A binder for this site has to cover greasy side chains while satisfying the polar groups around them. The target is the ribonuclease E inhibitor RraB from Betaproteobacteria, possibly a single domain of it. Its helices present Leu81, Phe84, Val85 and Leu92 alongside Asn51, Gln52, Glu80 and Glu88, and a loop adds Lys76.

Target sequence: MQDTWPSDADGDVFRRLASDDFDFSMSHSIDFNVDFDSWPPSPDLVTVLKNQYPKLRVFEPRDGYRGYIQFVVDAKLTYELVMFVQSEVSALVRSYGGICESWGVMNK

Starting nanobody: QVQLQESGGGLVQPGGSLRLSCAASGSVSSIQTTGWYRQPPGKQREWVATINKTGFTVYADSVKGRFAISRDNAKNTVYLQMNDLKPEDTAVYYCNALSTEGFSWGQGTQVTVSS

Here is the predicted structure of the unmutated complex.
Amino acid sequence: MQDTWPSDADGDVFRRLASDDFDFSMSHSIDFNVDFDSWPPSPDLVTVLKNQYPKLRVFEPRDGYRGYIQFVVDAKLTYELVMFVQSEVSALVRSYGGICESWGVMNK
Amino acid sequence: QVQLQESGGGLVQPGGSLRLSCAASGSVSSIQTTGWYRQPPGKQREWVATINKTGFTVYADSVKGRFAISRDNAKNTVYLQMNDLKPEDTAVYYCNALSTEGFSWGQGTQVTVSS
Repeated sequence: MQDTWPSDADGDVFRRLASDDFDFSMSHSIDFNVDFDSWPPSPDLVTVLKNQYPKLRVFEPRDGYRGYIQFVVDAKLTYELVMFVQSEVSALVRSYGGICESWGVMNK
Repeated sequence: QVQLQESGGGLVQPGGSLRLSCAASGSVSSIQTTGWYRQPPGKQREWVATINKTGFTVYADSVKGRFAISRDNAKNTVYLQMNDLKPEDTAVYYCNALSTEGFSWGQGTQVTVSS
């Protein structure tokens, strides 16, 4: 199991989940985060992202934390899915000063 | 499971056009999005275009205005119309589908733009 994931930050998350008995055979709600070099993001971009990923929330800056957009993909968690979703969304948001490079899932 | 079968690749001159097809079978009702990626020689696979369940489309900046993704729901087939092709568009093109099972990929089809 651990030898099937690359030696990078995302692979480390998968190894930690495996050590915590995460059930990779089930569908999970996988959170993806989009960060921006300035706030707020373009309203046009928010509309595009919401159309593409309807389970989406905008988190405004507060209490010293930067704002960000979070969307949810309901699927079995795989390294490939994480990499390609982040790549697609980063390409989509790049011209708006955005990047998608973090994600998370709750262990069920 | 979702199975994808691609067709339509080939050799074309710069400025030409080509249409790729991606026929889906299996658990097609579980598909949330269908898209196209490409892998140019010596480079990583890169996103090209995506169409979702409601027909909403998004495109990478490098292909906007030249490529069009569309879907025929009766045939469970997604198309990529490629116009004004450039040598830089040379790549293996893969279709993919996102479902609750994760990503499914076609076998890839070669597109070569050369005089």

Residues are numbered sequentially along each chain, not by an antibody scheme. All structures and binding effects here are inferred by computation, not observed. Each step mutates the reference, meaning the best design so far, and is compared with it.

## Step 1: position 32

The first mutation puts histidine in place of Gln32, a CDR1 residue that hydrogen-bonds to the backbone of target Asp74. The variant ranks far worse, with no reliable model of the complex. A rigid ring may be unable to reproduce the bond made by the flexible amide.

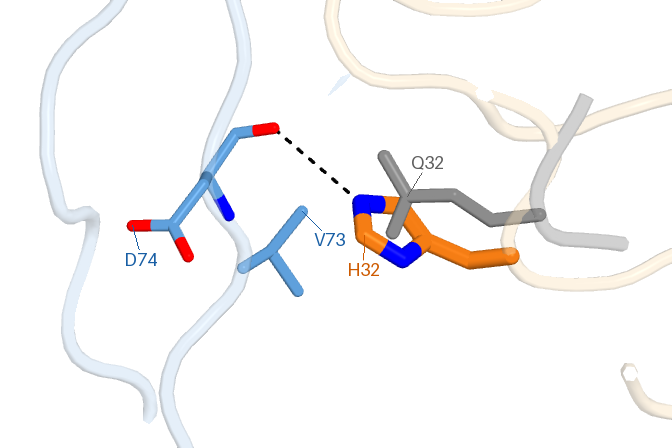
Histidine in place of Gln32 near Val73 and Asp74, with the old side chain gray, the new one orange and target residues blue. The close-ups each come from a single predicted structure, whose polar contacts are dashed; the discussion ignores those that don't recur across predictions.

## Step 2: positions 52 and 102

Serine goes in place of Asn52 in CDR2, and asparagine in place of Gly102 in CDR3. Asn52 hydrogen-bonds to the target's Asn51 backbone, while Gly102 grazes its Ala75, Lys76 and Leu81. The pair is predicted to bind far worse and yields no dependable pose. Serine may be too short, or the loop may need glycine's flexibility.

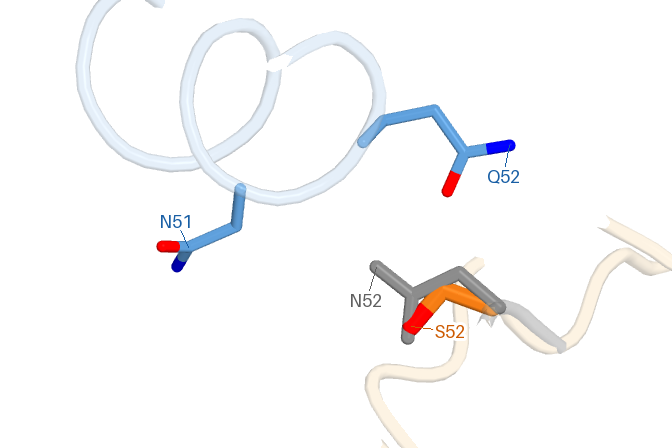
Serine in place of Asn52 near target Asn51 and Gln52, overlaid on the earlier pose.

## Step 3: positions 56 and 103

Next come serine in place of Phe56 (CDR2), which lies against target Val48 and Asn51, and tyrosine in place of Phe103 (CDR3), which covers target Phe84 and Val85. The predicted effect is negative. Ser56 only brushes Asn51, Tyr103 keeps just Phe84, and framework Arg45 and Trp47 lose packing, suggesting a generally looser fit.

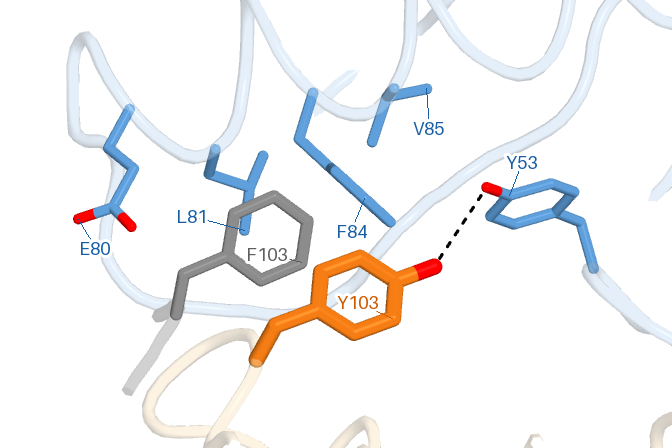
Tyrosine in place of Phe103, with target Leu81, Phe84 and Val85.

## Step 4: position 98

CDR3 receives tyrosine in place of Leu98, which nestles against target Val73 and Leu81. The variant underperforms badly in silico, and its placement is uncertain. A larger, polar-tipped ring plausibly crowds this hydrophobic spot.

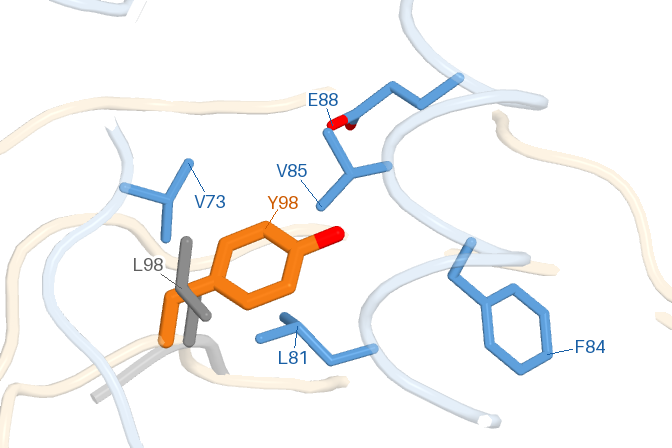
Tyrosine in place of Leu98, with target Val73, Leu81 and Phe84.

## Step 5: positions 56 and 99

This step pairs methionine in place of Phe56, the ring on target Val48 and Asn51, with leucine in place of Ser99, a CDR3 residue skimming target Asp74 and Ala75. By the model, binding is much less likely. Without a trustworthy structure, the lost ring and the greasier loop are both suspects.

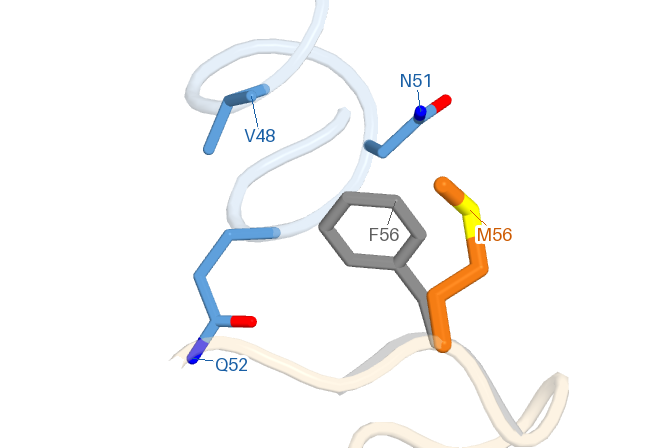
Methionine in place of Phe56 near target Val48, Asn51 and Gln52, overlaid on the earlier pose.

## Step 6: positions 56 and 103

Histidine in place of Phe56 accompanies tyrosine in place of Phe103. The old rings rest on the target's Val48 and Asn51, and its Phe84 and Val85, respectively. This design ranks better and becomes the reference.

His56 packs against target Asn51 and forms a backbone hydrogen bond with Gln52, which binder Val58 now touches too. Tyr103 spans target Leu81, Phe84 and Val85. Only position 56 differs from step 3, so histidine is favored over serine, perhaps because a polar ring suits these amides. Tyrosine's own contribution remains unknown.

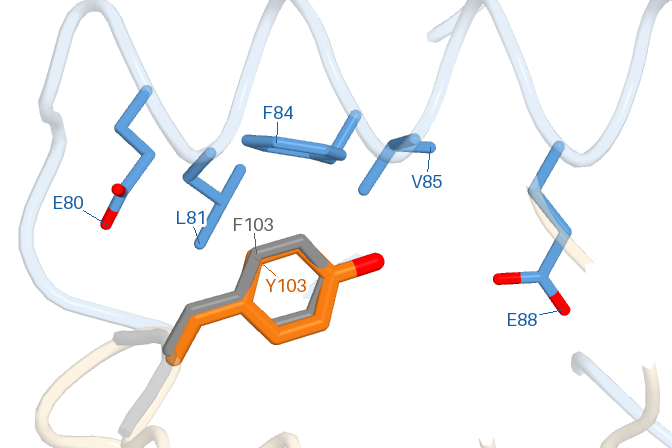
Tyrosine in place of Phe103, with target Leu81, Phe84, Val85 and Glu88.

## Step 7: position 99

The sole mutation is alanine in place of Ser99, which lightly touches target Asp74 and Ala75. The predicted effect is strongly negative, with no credible pose. Such faint contacts do not explain this; the serine's polar group may help shape CDR3.

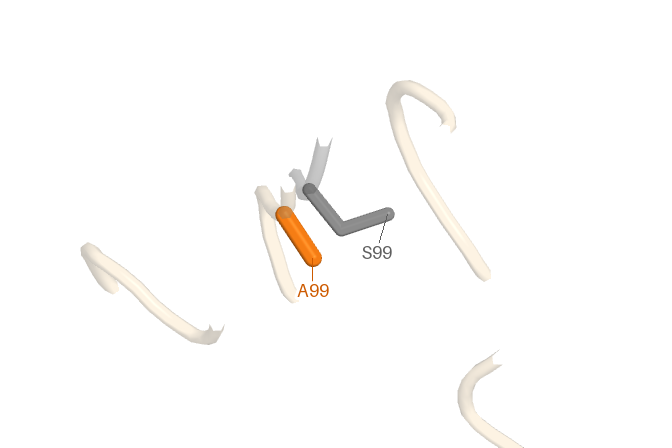
Alanine in place of Ser99, with no target residue close enough to draw.

## Step 8: positions 100 and 103

CDR3 takes leucine in place of Thr100, whose backbone hydrogen-bonds to that of target Lys76, and phenylalanine in place of Tyr103, which covers target Leu81, Phe84 and Val85. The variant ranks far worse and cannot be placed reliably. Leucine could make the same backbone bond, so an altered loop shape or the missing tyrosine hydroxyl may be responsible.

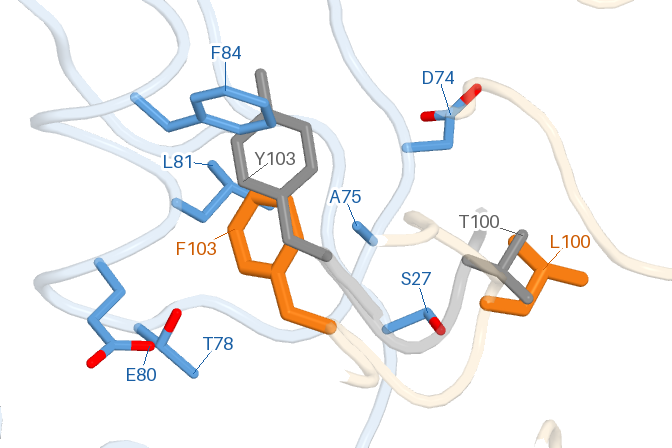
Leucine in place of Thr100 and phenylalanine in place of Tyr103, near target Asp74, Ala75, Leu81 and Phe84.

## Step 9: positions 56 and 101

Serine in place of His56, the partner of target Asn51 and Gln52, comes with phenylalanine in place of Glu101, which packs and forms a salt bridge with target Lys76. Predicted binding is far worse.

Ser56 makes a backbone hydrogen bond with Asn51, but Phe101 finds no steady partner. Binder Thr50 and Val58 gain contacts around target Val48, Asn51 and Gln52, while Tyr37 and Trp47 lose target Glu88. The nanobody appears to shift, possibly for lack of the salt bridge, the ring at 56, or both.

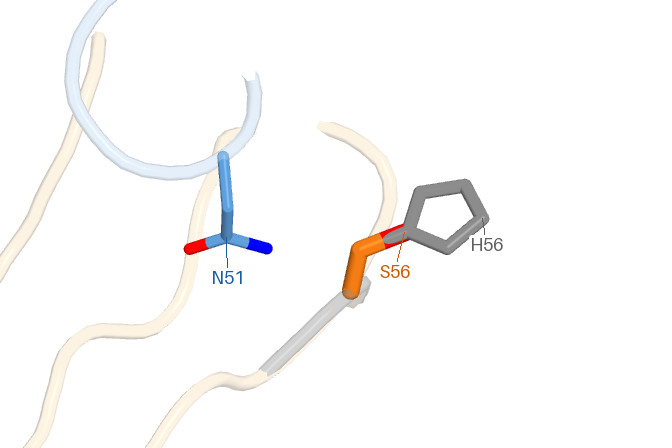
Serine in place of His56 beside target Asn51, with the old binder overlaid on the new pose.

## Step 10: positions 99 and 103

Here we have phenylalanine in place of Ser99, at the fringe of target Asp74 and Ala75, and leucine in place of Tyr103, over target Leu81, Phe84 and Val85. The pair heavily underperforms in silico, leaving the pose unresolved. Position 99 again loses polarity, and leucine may cover the helix less well than a ring.

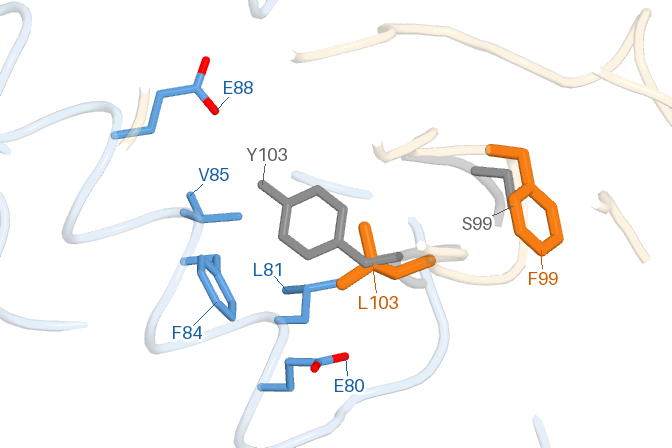
Phenylalanine in place of Ser99 and leucine in place of Tyr103 near target Leu81, Phe84 and Val85, overlaid on the earlier pose.

## Step 11: position 33

CDR1 receives arginine in place of Thr33, which hardly reaches target Gln52. The variant is predicted to bind better and becomes the reference.

Arg33 hydrogen-bonds to the side chain and backbone of target Gln52, packs against it and Tyr53, and forms a salt bridge with Glu88. This lone mutation earns the credit, probably because its length and positive charge reach polar groups that threonine cannot.

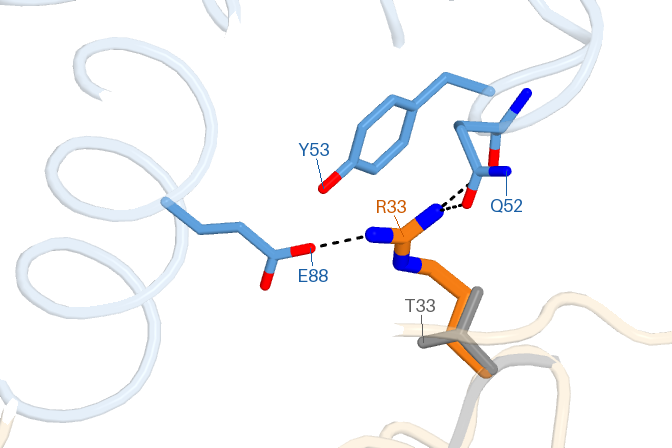
Arginine in place of Thr33, with target Gln52, Tyr53 and Glu88.

## Step 12: positions 99 and 101

Tyrosine in place of Ser99, which skims target Asp74 and Ala75, joins isoleucine in place of Glu101, the charge partner of target Lys76. The model finds binding far less likely and offers no firm pose. Isoleucine cannot form the salt bridge, and bulk at 99 may also disturb the loop.

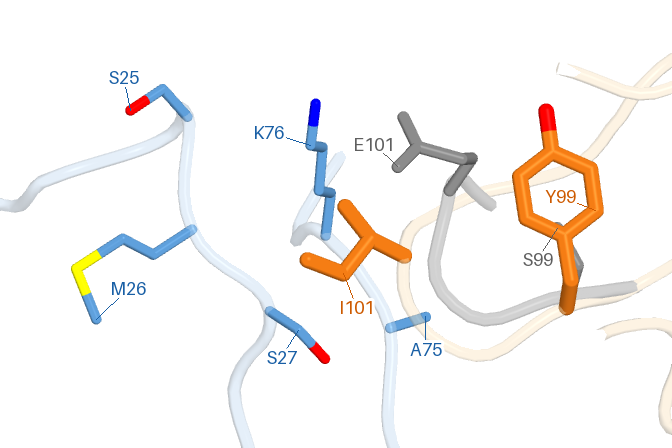
Tyrosine in place of Ser99 and isoleucine in place of Glu101 near target Ala75 and Lys76, overlaid on the earlier pose.

## Step 13: positions 57 and 99

The mutations are proline in place of Thr57 in CDR2 and asparagine in place of Ser99. The old residues only graze the target, at Gln52 and at Asp74 and Ala75 respectively. The variant outperforms the reference in silico and replaces it.

Both new residues stay peripheral, while binder Leu98 and Trp105 lose packing on target Val73 and Glu80, so contacts do not explain the gain. Proline may stiffen CDR2, or asparagine may support CDR3.

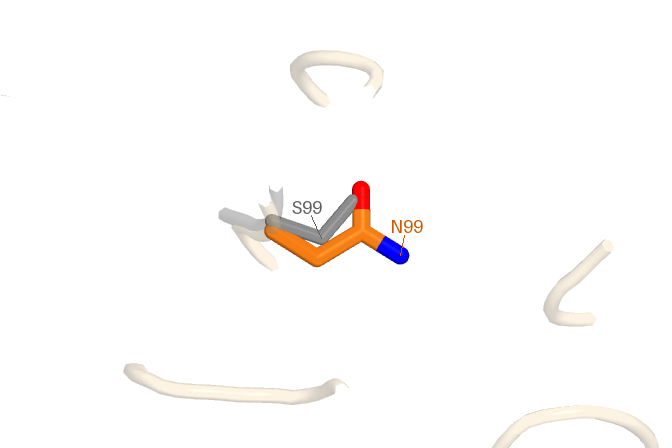
Asparagine in place of Ser99, with no target residue close enough to draw.

## Step 14: positions 33 and 103

Consider isoleucine in place of Arg33, which engages target Gln52, Tyr53 and Glu88, with phenylalanine in place of Tyr103, which now covers target Glu80, Leu81, Phe84 and Val85. The predicted effect is strongly negative, and no convincing complex emerges. Losing arginine's polar network is a likely cause, though the ring change may contribute.

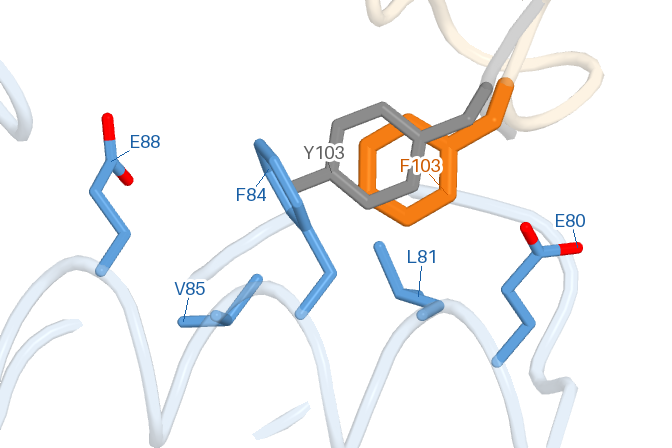
Phenylalanine in place of Tyr103, with target Glu80, Leu81, Phe84 and Val85.

## Step 15: positions 33 and 52

Alanine in place of Arg33 is combined with serine in place of Asn52. The arginine holds target Gln52, Tyr53 and Glu88, and the asparagine bonds to the target's Asn51 backbone. This design ranks far worse, without a dependable pose. Both shorter side chains probably fall short of their partners.

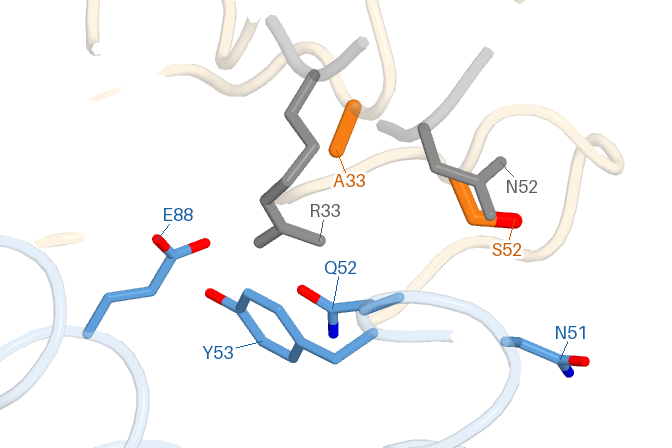
Alanine in place of Arg33 and serine in place of Asn52, with target Asn51, Gln52, Tyr53 and Glu88.

## Step 16: positions 58 and 103

Leucine goes in place of Val58, which touches target Gln52 and Leu92 from CDR2, and phenylalanine in place of Tyr103, which spans target Glu80, Leu81, Phe84 and Val85. The variant is predicted to bind much worse.

Leu58 adds target Val48, but Phe103 loses Glu80. Binder Arg33 and His56 give up hydrogen bonds to target Gln52, and Arg33 leaves Tyr53. The larger leucine may disturb this polar cluster, though its effect is not isolated.

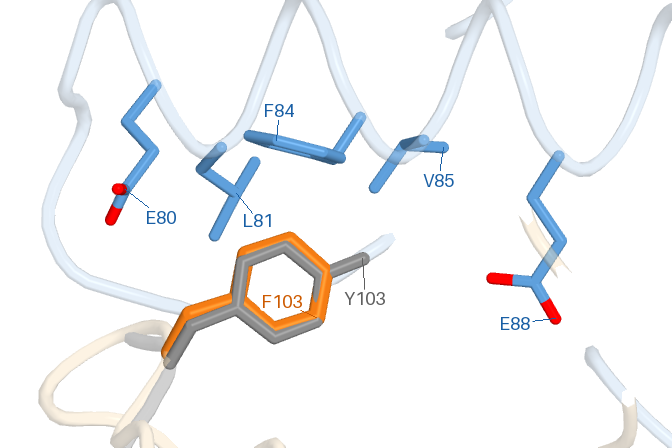
Phenylalanine in place of Tyr103, with target Glu80, Leu81, Phe84 and Val85.

## Step 17: position 52

This step puts aspartate in place of Asn52, the hydrogen-bond partner of the target's Asn51 backbone. It underperforms in silico. Asp52 loses the bond and merely brushes target Asn51 and Gln52. Aspartate is similar in size but cannot donate a side-chain hydrogen bond, which likely explains the loss.

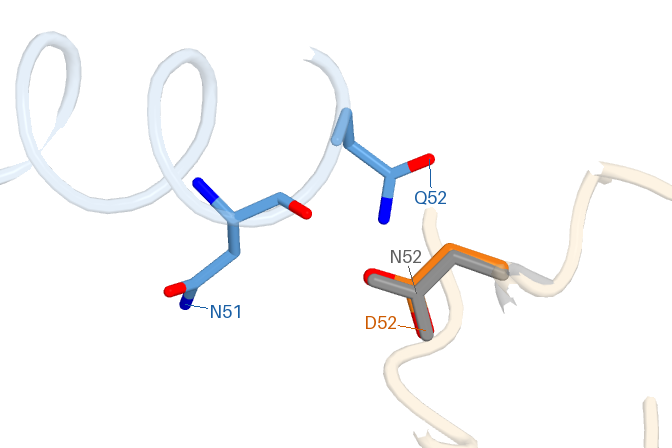
Aspartate in place of Asn52, with target Asn51 and Gln52.

## Step 18: position 50

CDR2 takes histidine in place of Thr50, which hydrogen-bonds to target Glu88. The variant ranks far worse. His50 bonds to both Gln52 and Glu88, and binder Tyr103 gains a bond to Glu88, yet Arg33 loses one to Gln52. Histidine may compete with arginine, so extra bonds need not help.

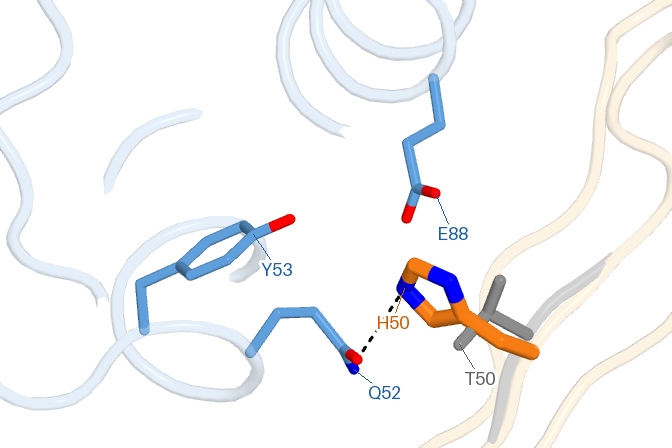
Histidine in place of Thr50, with target Gln52, Tyr53 and Glu88.

## What the target asks of a binder

The best design, from step 13, carries Arg33, His56, Pro57, Asn99 and Tyr103. It ranks far better than the start, and its interface is predicted with confidence.

Final sequence: QVQLQESGGGLVQPGGSLRLSCAASGSVSSIQRTGWYRQPPGKQREWVATINKTGHPVYADSVKGRFAISRDNAKNTVYLQMNDLKPEDTAVYYCNALNTEGYSWGQGTQVTVSS

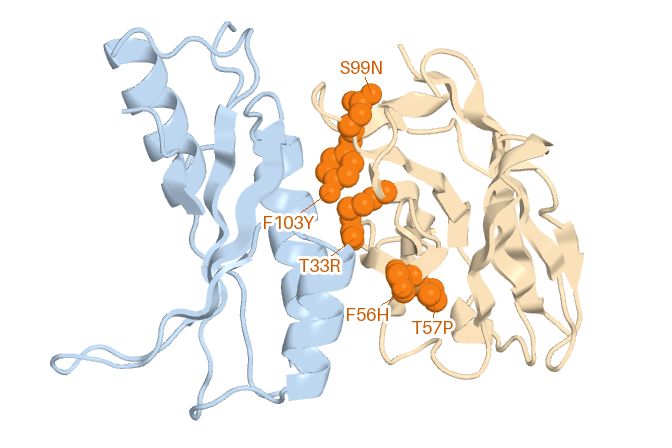
The final complex, with the target pale blue, the binder pale orange and side chains that differ from the start as orange spheres.

The predictions favor aromatic cover for the target's helical face: binder Tyr37, Tyr103 and Trp105 on Phe84, assisted by Arg45, and Trp47 on Ala91 and Leu92. Of these, only position 103 was varied, and never alone.

Around target Asn51, Gln52 and Glu88, they favor a long cation at binder position 33, a small hydroxyl at 50, an amide donor at 52, a polar ring at 56 and probably a compact valine at 58. Target Lys76 appears best served by the binder's Thr100 backbone and an acid at 101. Elsewhere in the binder, they support keeping Gln32, Leu98 and a small polar residue at 99.

The changes to avoid, by the model, are hydrophobic or bulky residues at 99, larger rings at 50 or 98, and any mutation that gains new contacts at the expense of the network around target Gln52 and Glu88.